Binder design against a winged helix-turn-helix transcriptional regulator

The target is a winged helix-turn-helix transcriptional regulator from a Clostridiales bacterium, and the sequence shown may be only one domain of it.

Target sequence: MPIITRELNVLARCGNQFRGERLKALSLTAAQAPYILHICTRPGRSQEELAAALHVNPSNAARQLARLCELGFITREAHPHDKRQLAVYPTQKAQDAFPLVRGVNAQWHDYLTAEMTEEEKAQLEVLLEKLRRRAALWNETRGDLP

Starting design, a 64-residue minibinder: SENEEFIEKLKEFAKFINKVYEAVLNGEYKKAAKDIKIVHKKRKEYFEIAKKRGMDDELEKVLV

A model of the two together, with the target as the first chain:
């Protein structure tokens, strides 16, 4: 019997290959795509808020944001309410990439679900949400500092 | 309700955004460039509406 988590890992690896190949023309990696989507959708969040939203550890978020800044996709400014934090804003380059990143994700989604009925998609969404909430809970409680 | 109408507008906007990439794949670069400008304008408008109504999570769920 296949393990649910094994299948999810395979789906993630295939999805990252699909995105990586298509986003290369934009000078973006698959790992950077969620940053573009989140930053463009809700500008002005801190690096810590973005790390939490993306479910990644803070050091990984810091490295990706530094690289995105170097590539001209984002700026980082002193946070208006806490000068110890940096607020993250998209540049025009990121805003131009935003619809293309969404399109790549939509293309992959449509491909994966092509043989599924609307009922099957709805049922799968409910089940995946249950798994996502459990993973997020673990990450929140594990991510607490000693 | 107003909030339900806003969410439906967000879903229609998300469908429109995806058409930009389709235009690029089809070599329709003038159309893609025009539609990107529409995306920029509407994204900013919907961000401000969501912020004002406390619907940032709903905005993110649809547009991310």
């Amino acid at each position: 019997m296949p393990i649910i988590t094994r299948e999810l890992n395979v789906l993630a690896r295939c999805g990252n290959q699909f995105r990586g190949e298509r986003l290369k023309a934009l000078s973006l990696t698959a790992a950077q795509a969620p940053y573009i989507l989140h930053i463009c959708t809700r500008p002005g969040r801190s690096q810590e808020e973005l790390a939490a939203a993306l479910h990644v550890n803070p050091s990984n978020a810091a490295r990706q944001l530094a690289r995105l800044c170097e590539l001209g996709f984002i700026t980082r400014e002193a946070h208006p309410h806490d000068k110890r934090q940096l607020a993250v804003y998209p540049t025009q380059k990121a805003q131009d990439a935003f619809p293309l990143v969404r399109g790549v994700n939509a293309q992959w989604h449509d491909y994966l679900t092509a043989e599924m009925t609307e009922e099957e998609k709805a049922q799968l969404e409910v089940l995946l949400e249950k798994l996502r909430r459990r993973a997020a809970l673990w990450n929140e409680t594990r991510g607490d500092l000693p | 309700s107003e909030n339900e109408e806003f969410i439906e507008k967000l879903k229609e906007f998300a469908k429109f955004i995806n058409k930009v990439y389709e235009a690029v794949l089809n070599g329709e670069y003038k159309k893609a460039a025009k539609d990107i400008k529409i995306v920029h304008k509407k994204r900013k408008e919907y961000f401000e509406i969501a912020k004002k109504r406390g619907m940032d999570d709903e905005l993110e769920k649809v547009l991310v």

All structures and effects described here are computed expectations from a prediction model, not measurements, and may not reflect real binding.

The first mutant, E60Q/L63F, changes two residues on the binder's third helix in the starting design, which is the running best at this point. E60 hydrogen-bonds to the target's H38, packs against H38 and R42, and forms salt bridges with R42 and R45. L63 makes a backbone hydrogen bond to R102. The effect of E60Q/L63F on binding is predicted to be strongly detrimental. The model no longer places the binder with confidence, so there are no new contacts to read. A likely contributor is that neutral glutamine cannot form salt bridges with the two arginines, though L63F may share the blame. The starting design stays the running best.

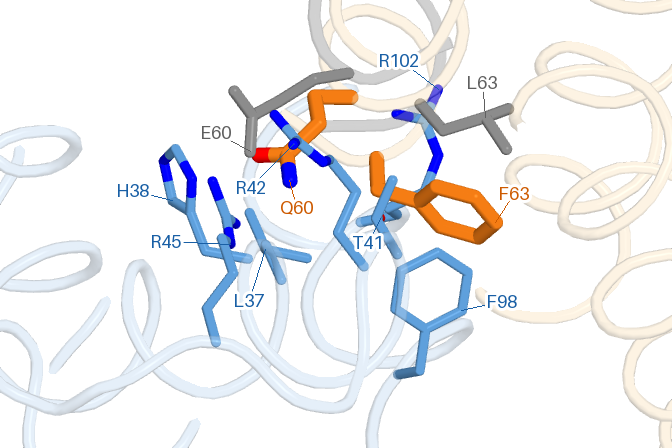
E60Q and L63F near target residues H38, R42, R45 and R102, with old side chains gray, new ones orange and the target's residues blue, laid onto the earlier design's pose. In every panel, a dashed line is a polar contact in that particular model; the text counts only contacts that most of the models share.

The next mutant is I36R/L63H. I36, on the second helix, makes only slight contact with the target's D96 and P99, while L63 contributes its backbone hydrogen bond to R102. With I36R/L63H installed, the binder is expected to prove a far inferior binder. Its placement on the target becomes uncertain, and the contacts do not explain why: an arginine near D96 should suit that residue's charge. The running best is unchanged.

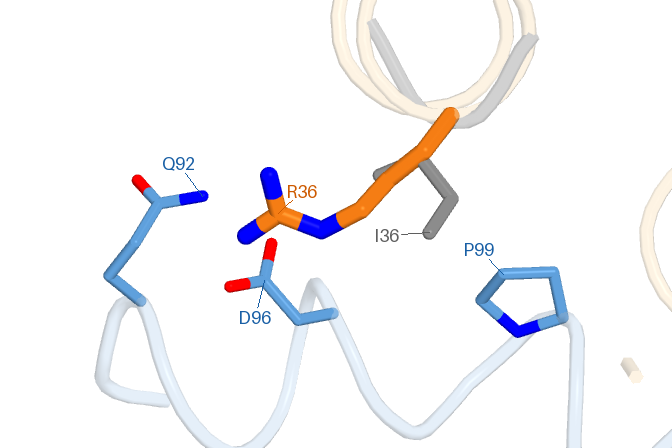
I36R beside target residues Q92, D96 and P99, laid onto the earlier design's pose.

A14V/R43E pairs a first-helix mutation with a second-helix one. A14 lightly touches the target's R102. The side chain of R43 hydrogen-bonds to Q95 and to the backbone of C40, and packs against C40, Q95 and F98. What A14V/R43E does, basically, is reduce predicted binding by a wide margin. No reliable placement comes out of the model. Glutamate reverses the charge at position 43 and is probably a poor neighbor for the greasy ring of F98, but A14V could also be responsible. The running best stands.

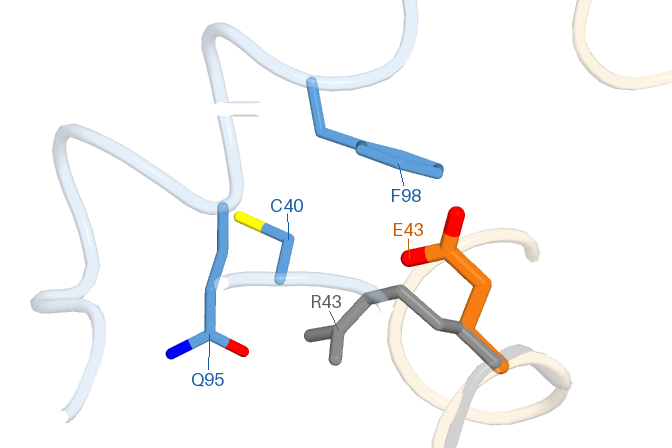
R43E beside target residues C40, Q95 and F98, laid onto the earlier design's pose.

In N18A/E60M, the first mutation trims a first-helix residue that packs against the target's A106. The second replaces E60, with its hydrogen bond to H38 and its salt bridges to R42 and R45. The effect of N18A/E60M on binding is predicted to be detrimental, and heavily so. The model cannot settle on a pose. Methionine is close to glutamate in length but carries no charge for the arginines, which is a plausible part of the loss. The mutant is dropped.

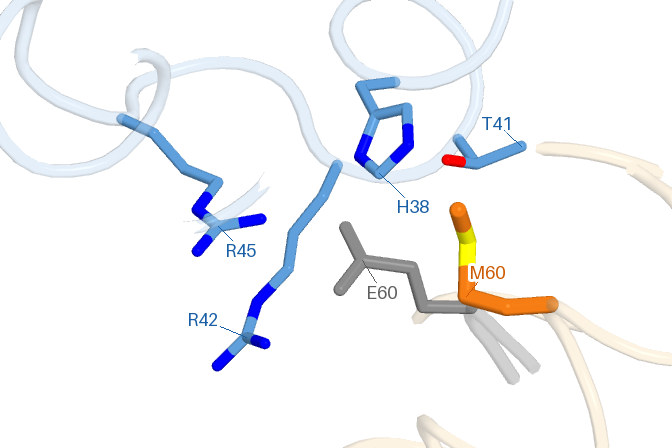
E60M beside target residues H38, T41, R42 and R45.

V20W/L63D enlarges V20, a first-helix residue packed against the target's P99, and puts an acid at L63, whose backbone bonds to R102. With V20W/L63D installed, the binder is predicted to be a much inferior binder. Its position on the target is left unresolved. Tryptophan is far bulkier than valine and may not fit against P99, although L63D cannot be excluded as the cause. The running best remains the starting design.

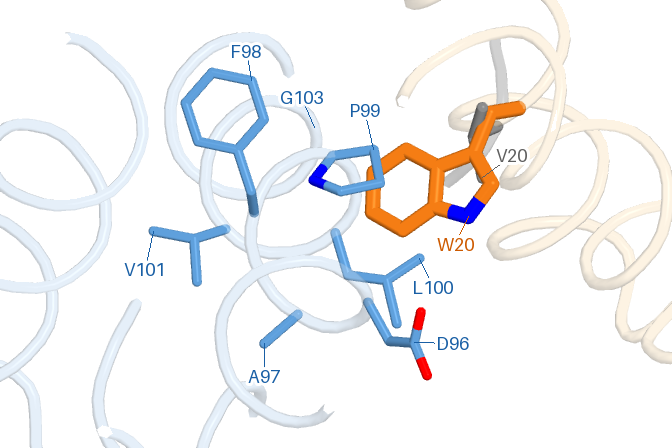
V20W beside target residues D96, P99, L100 and G103, laid onto the earlier design's pose.

R43V/L63E returns to two positions already tested. R43 reaches C40, Q95 and F98, and L63 makes its backbone bond to R102. What R43V/L63E does, basically, is sharply reduce binding in the prediction. Again the interface cannot be read with confidence. Valine is too short to reach as far as arginine, and this may matter, but the pair does not show which mutation does the harm. Nothing is carried forward.

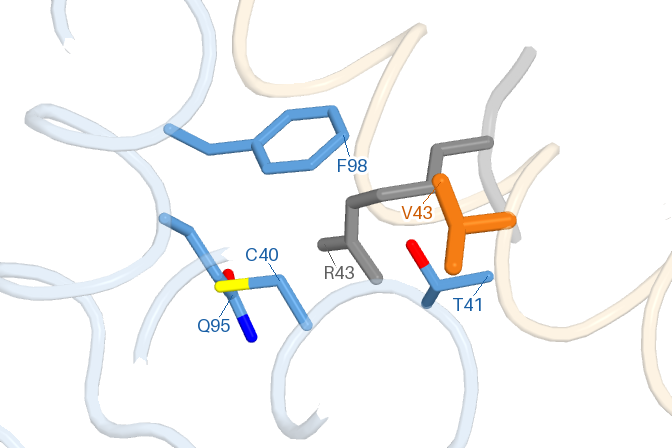
R43V beside target residues C40, T41, Q95 and F98.

I17E/R43F alters both the first and second helices. I17 packs against the target's F98, P99 and R102, and R43 has the contacts just described. The effect of I17E/R43F on binding is predicted to be detrimental by a large margin. This time the contacts are readable. E17 keeps P99 and gains a salt bridge with R102, and F43 packs against F98. Elsewhere, V20 loses P99, V39 loses F98, H40 loses its hydrogen bond to Q92, and E22 comes near the like-charged D110. L63 gains packing on T41 and F98. The salt bridge probably does not repay the greasy contact lost at position 17. The running best holds.

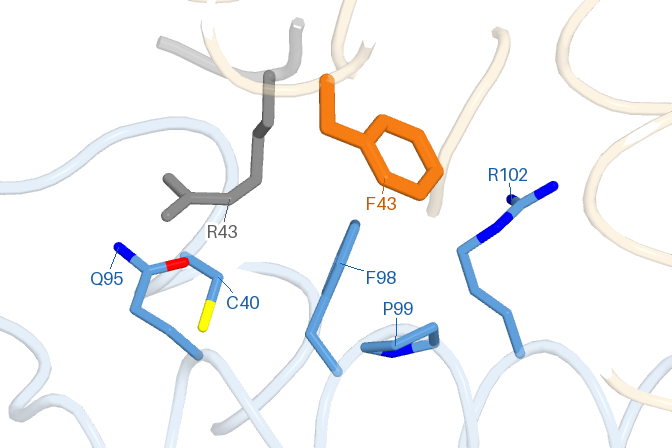
R43F beside target residues C40, Q95, F98, P99 and R102.

I17L/L63H makes a gentler change at I17, which packs against F98, P99 and R102, along with a histidine at L63, the backbone partner of R102. With I17L/L63H installed, the binder is expected to prove a far poorer binder. The model gives no dependable pose. Leucine is as greasy as isoleucine and the same size, so the contacts offer no clear explanation. The mutant is not kept.

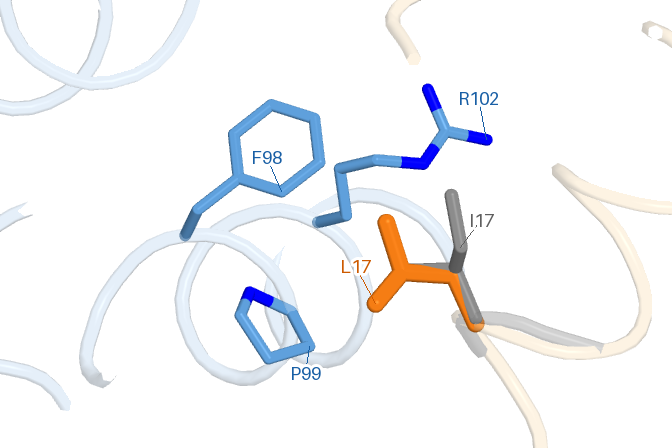
I17L beside target residues F98, P99 and R102, laid onto the earlier design's pose.

Y21K/V39W changes Y21, which packs from the first helix against the target's L100, G103 and V104, and V39, which packs from the second against F98. What Y21K/V39W does, basically, is greatly reduce predicted binding. The binder's placement is lost. Lysine has no aromatic ring and brings a charge to a mostly nonpolar patch, a likely problem, though the bulky tryptophan at 39 may add to it. The starting design is still the running best.

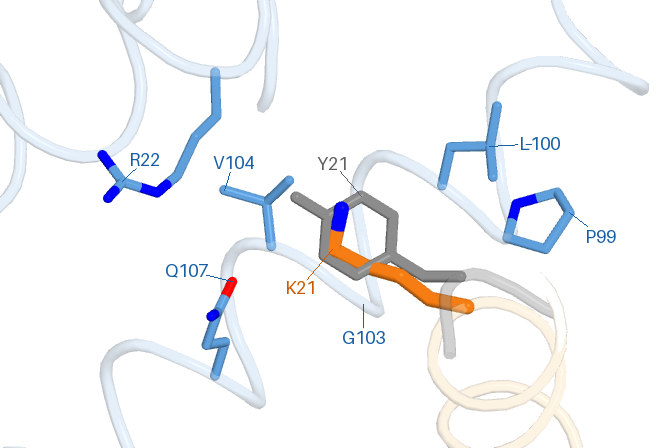
Y21K beside target residues R22, P99, L100, G103, V104 and Q107.

I36K/H40R works on the second helix. I36 makes slight contact with D96 and P99. H40 hydrogen-bonds to Q92, D96 and the backbone of Q95, and packs against Q95 and D96. The effect of I36K/H40R on binding is predicted to be favorable. K36 now packs against D96, while R40 packs against Q92 and Q95 and forms a salt bridge with D96. Two basic side chains near an acidic residue plausibly account for the gain, but the pair does not separate their shares. Both mutations are carried forward, and this mutant becomes the running best.

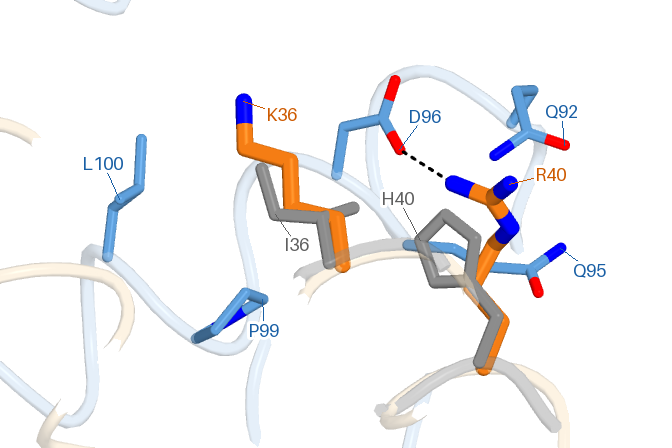
H40R and I36K beside target residues Q92, Q95, D96, P99 and L100.

V39L/R40M builds on that design. V39 packs against F98, and R40 has its salt bridge with D96 and its packing on Q92 and Q95. With V39L/R40M installed, the binder is predicted to be a far inferior binder. L39 packs against P99 instead of F98, and M40 keeps only Q95. K36 picks up a salt bridge with D96, and D56 gains a backbone hydrogen bond to R42. R43 loses C40, and F47 shifts from R42 and P43 to T41. Methionine offers no charge or polar group to this polar patch, which may contribute, but V39L is not separated from it. Both mutations are discarded.

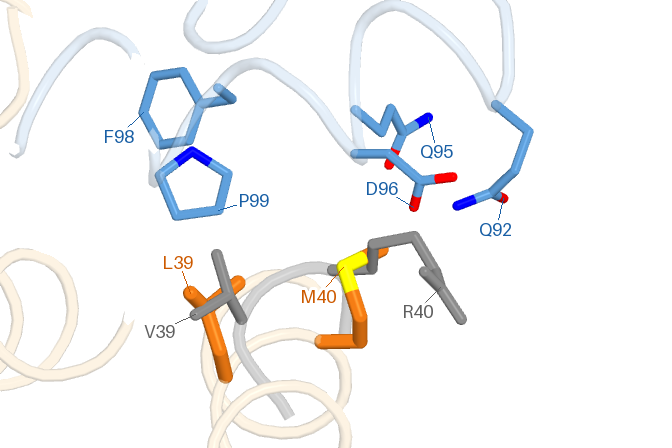
R40M and V39L beside target residues Q92, Q95, D96, F98 and P99.

A14V/E60D retries valine at A14, which lightly touches R102, and shortens E60, which in the running best packs against H38 and R42 and pairs with R42 and R45. What A14V/E60D does, basically, is cut predicted binding severely. D60 keeps both salt bridges but loses its packing, V14 still only grazes R102, and I17 loses F98. Aspartate's shorter side chain may explain the lost packing, suggesting that charge alone is not enough, unless A14V is at fault. The running best is unchanged.

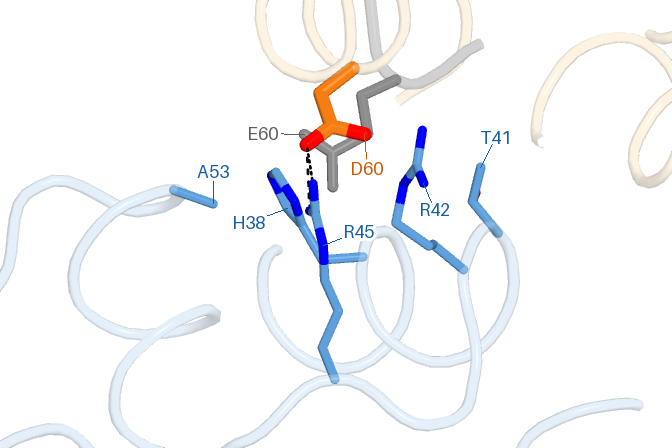
E60D beside target residues H38, T41, R42, R45 and A53.

Y21V/E60N shrinks Y21, which now packs against L100, G103, V104 and Q107 and hydrogen-bonds to Q107, and neutralizes E60, the partner of R42 and R45. The effect of Y21V/E60N on binding is predicted to be very detrimental. No trustworthy interface emerges. Valine has neither tyrosine's ring nor its hydroxyl, so it probably covers this patch poorly, while E60N removes a charge as well. The running best stays.

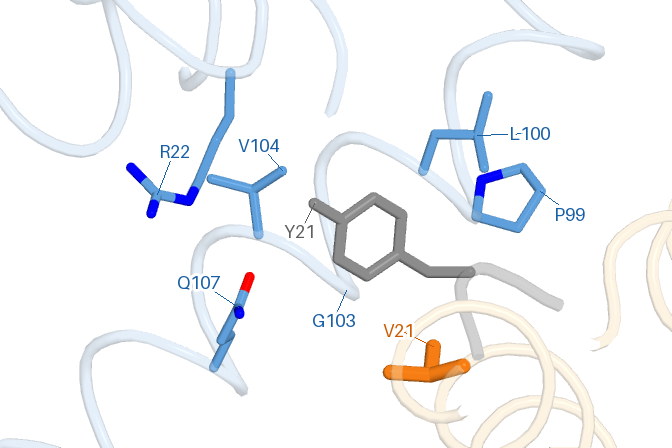
Y21V beside target residues R22, P99, L100, G103, V104 and Q107.

A14L/Y21R enlarges A14, beside R102, and replaces Y21 with its packing and its bond to Q107. With A14L/Y21R installed, the binder is expected to prove a much weaker binder. The model cannot fix its position. Arginine is long but has no aromatic ring, and its charge probably sits badly near L100 and V104. A14L may also contribute. Neither mutation is kept.

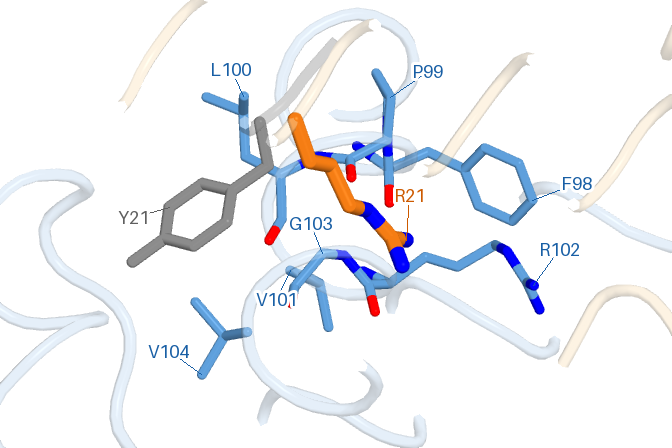
Y21R beside target residues F98, P99, L100, R102, G103 and V104, laid onto the earlier design's pose.

V24L/R40H adds a little bulk at V24, a first-helix residue that barely reaches L100, and restores histidine at position 40 in place of the arginine paired with D96. What V24L/R40H does, basically, is leave predicted binding about as it was. L24 packs against L100, H40 packs only against Q95, and K36 adds packing on P99. The extra greasy contact may offset the lost salt bridge. With no clear gain, the running best keeps V24 and R40.

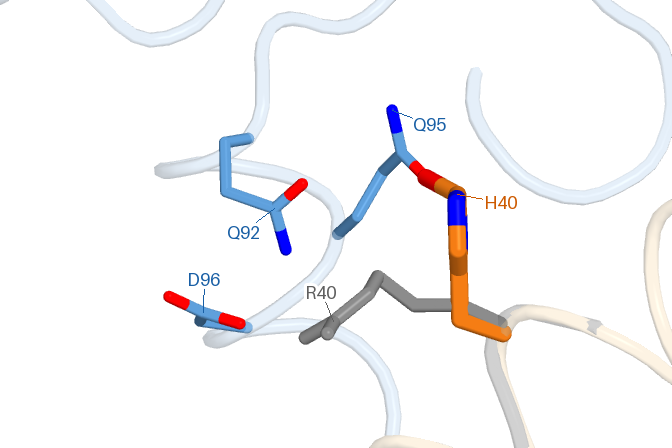
R40H beside target residues Q92, Q95 and D96.

R43E/E60Q combines two mutations seen before with other partners. R43 now packs against C40 and F98 and hydrogen-bonds to the backbone of C40, and E60 still pairs with R42 and R45. The effect of R43E/E60Q on binding is predicted to be detrimental, again by a large margin. E43 keeps F98. Q60 hydrogen-bonds to T41 and packs against R42. R40 trades its salt bridge with D96 for hydrogen bonds to Q92 and Q95, V39 loses F98, and F47 gains T41. The new bond at T41 probably does not replace two salt bridges, though R43E is a second suspect. The mutant is rejected.

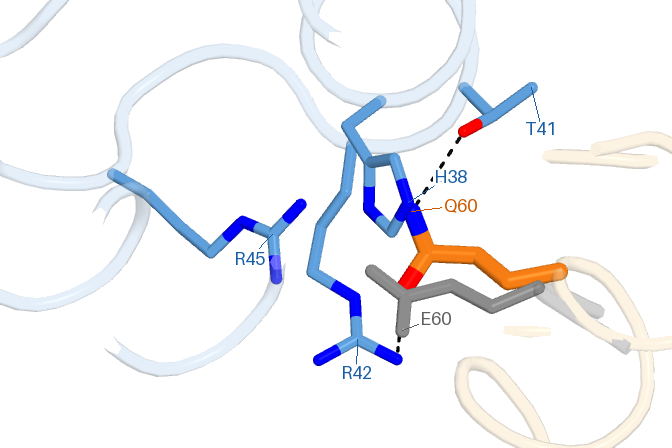
E60Q beside target residues H38, T41, R42 and R45.

E60V/V64A removes the charge of E60 and trims V64, a residue in the loop after the third helix that packs against L37, H38 and T41. With E60V/V64A installed, the binder is predicted to be a far inferior binder. Its pose is too uncertain to interpret. Valine cannot pair with R42 or R45, a likely cost, while the smaller alanine may also give up packing. The running best survives intact.

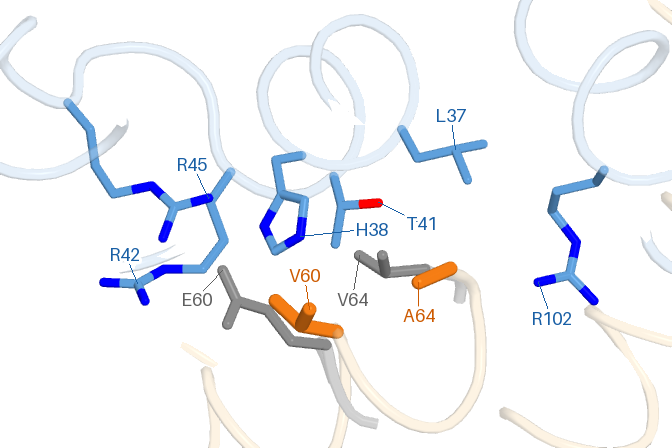
E60V and V64A near target residues L37, H38, T41, R42 and R45, laid onto the earlier design's pose.

R43L/D56E replaces R43, with its contacts to C40 and F98, and lengthens D56, a third-helix residue that packs against R42 and forms a salt bridge with it. What R43L/D56E does, basically, is boost predicted binding. L43 packs against F98, and E56 packs against R42 without the salt bridge. V24 gains L100 and L63 gains T41, while I17 loses R102 and V39 loses F98. Leucine is probably a better match than arginine for the greasy ring of F98, but D56E is not tested apart from it. Both mutations are carried forward.

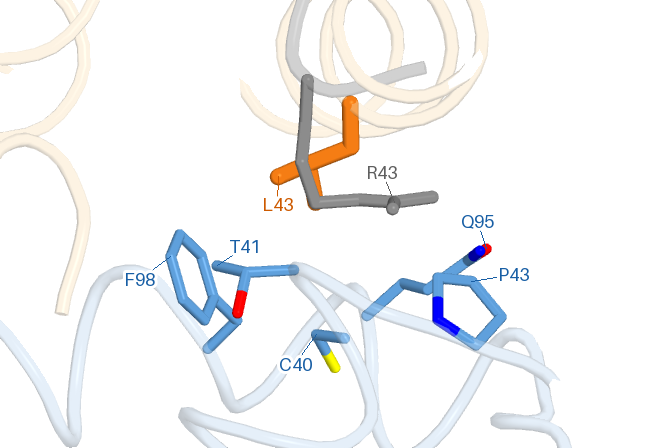
R43L beside target residues C40, T41, P43, Q95 and F98.

This last mutant is the overall best, predicted to bind better than the starting design, from which it differs by I36K, H40R, R43L and D56E.

Final design: SENEEFIEKLKEFAKFINKVYEAVLNGEYKKAAKDKKIVRKKLKEYFEIAKKRGMEDELEKVLV

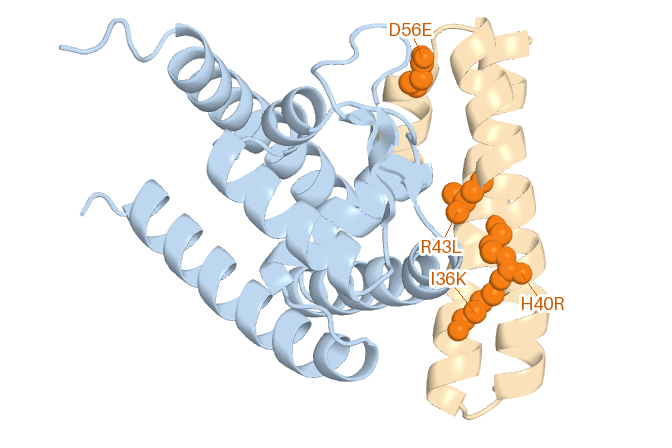
The whole final complex, with the target pale blue, the binder pale orange, and the side chains that differ from the start shown as orange spheres.

What this target wants, as far as the predictions favor anything, is a binder that treats its surface as three neighborhoods. Around F98, P99, L100 and V104, the first helix supplies greasy and aromatic side chains: I17, V20, V24 and Y21, the last also bonding to Q107. Every replacement of Y21 (lysine, valine, arginine) comes out far worse, always with a partner mutation, so keeping the tyrosine is the cautious choice. L43 joins this group from the second helix. Glutamate there fares badly in two different pairs, but valine and phenylalanine also sit in losing pairs, so being greasy is no guarantee.

Around D96, the predictions favor basic side chains at 36 and 40. Neither is strictly settled: I36R fails beside L63H, and histidine at 40 holds level when V24L comes with it.

Around R42 and R45, the third helix needs acids. E60 is the most consistent signal, since glutamine, methionine, asparagine, valine and even aspartate all fall in much weaker mutants, which favors glutamate's length as well as its charge. D57 also pairs with R42, while E56 packs against it.

Some positions are best left alone until tested singly. Every mutation at A14 and L63 belongs to a losing pair, and L63 touches R102 through its backbone, so its side-chain preference remains unclear. Above all, the predictions advise against removing the charge at E60, putting a charge in place of Y21, or placing an acid against F98.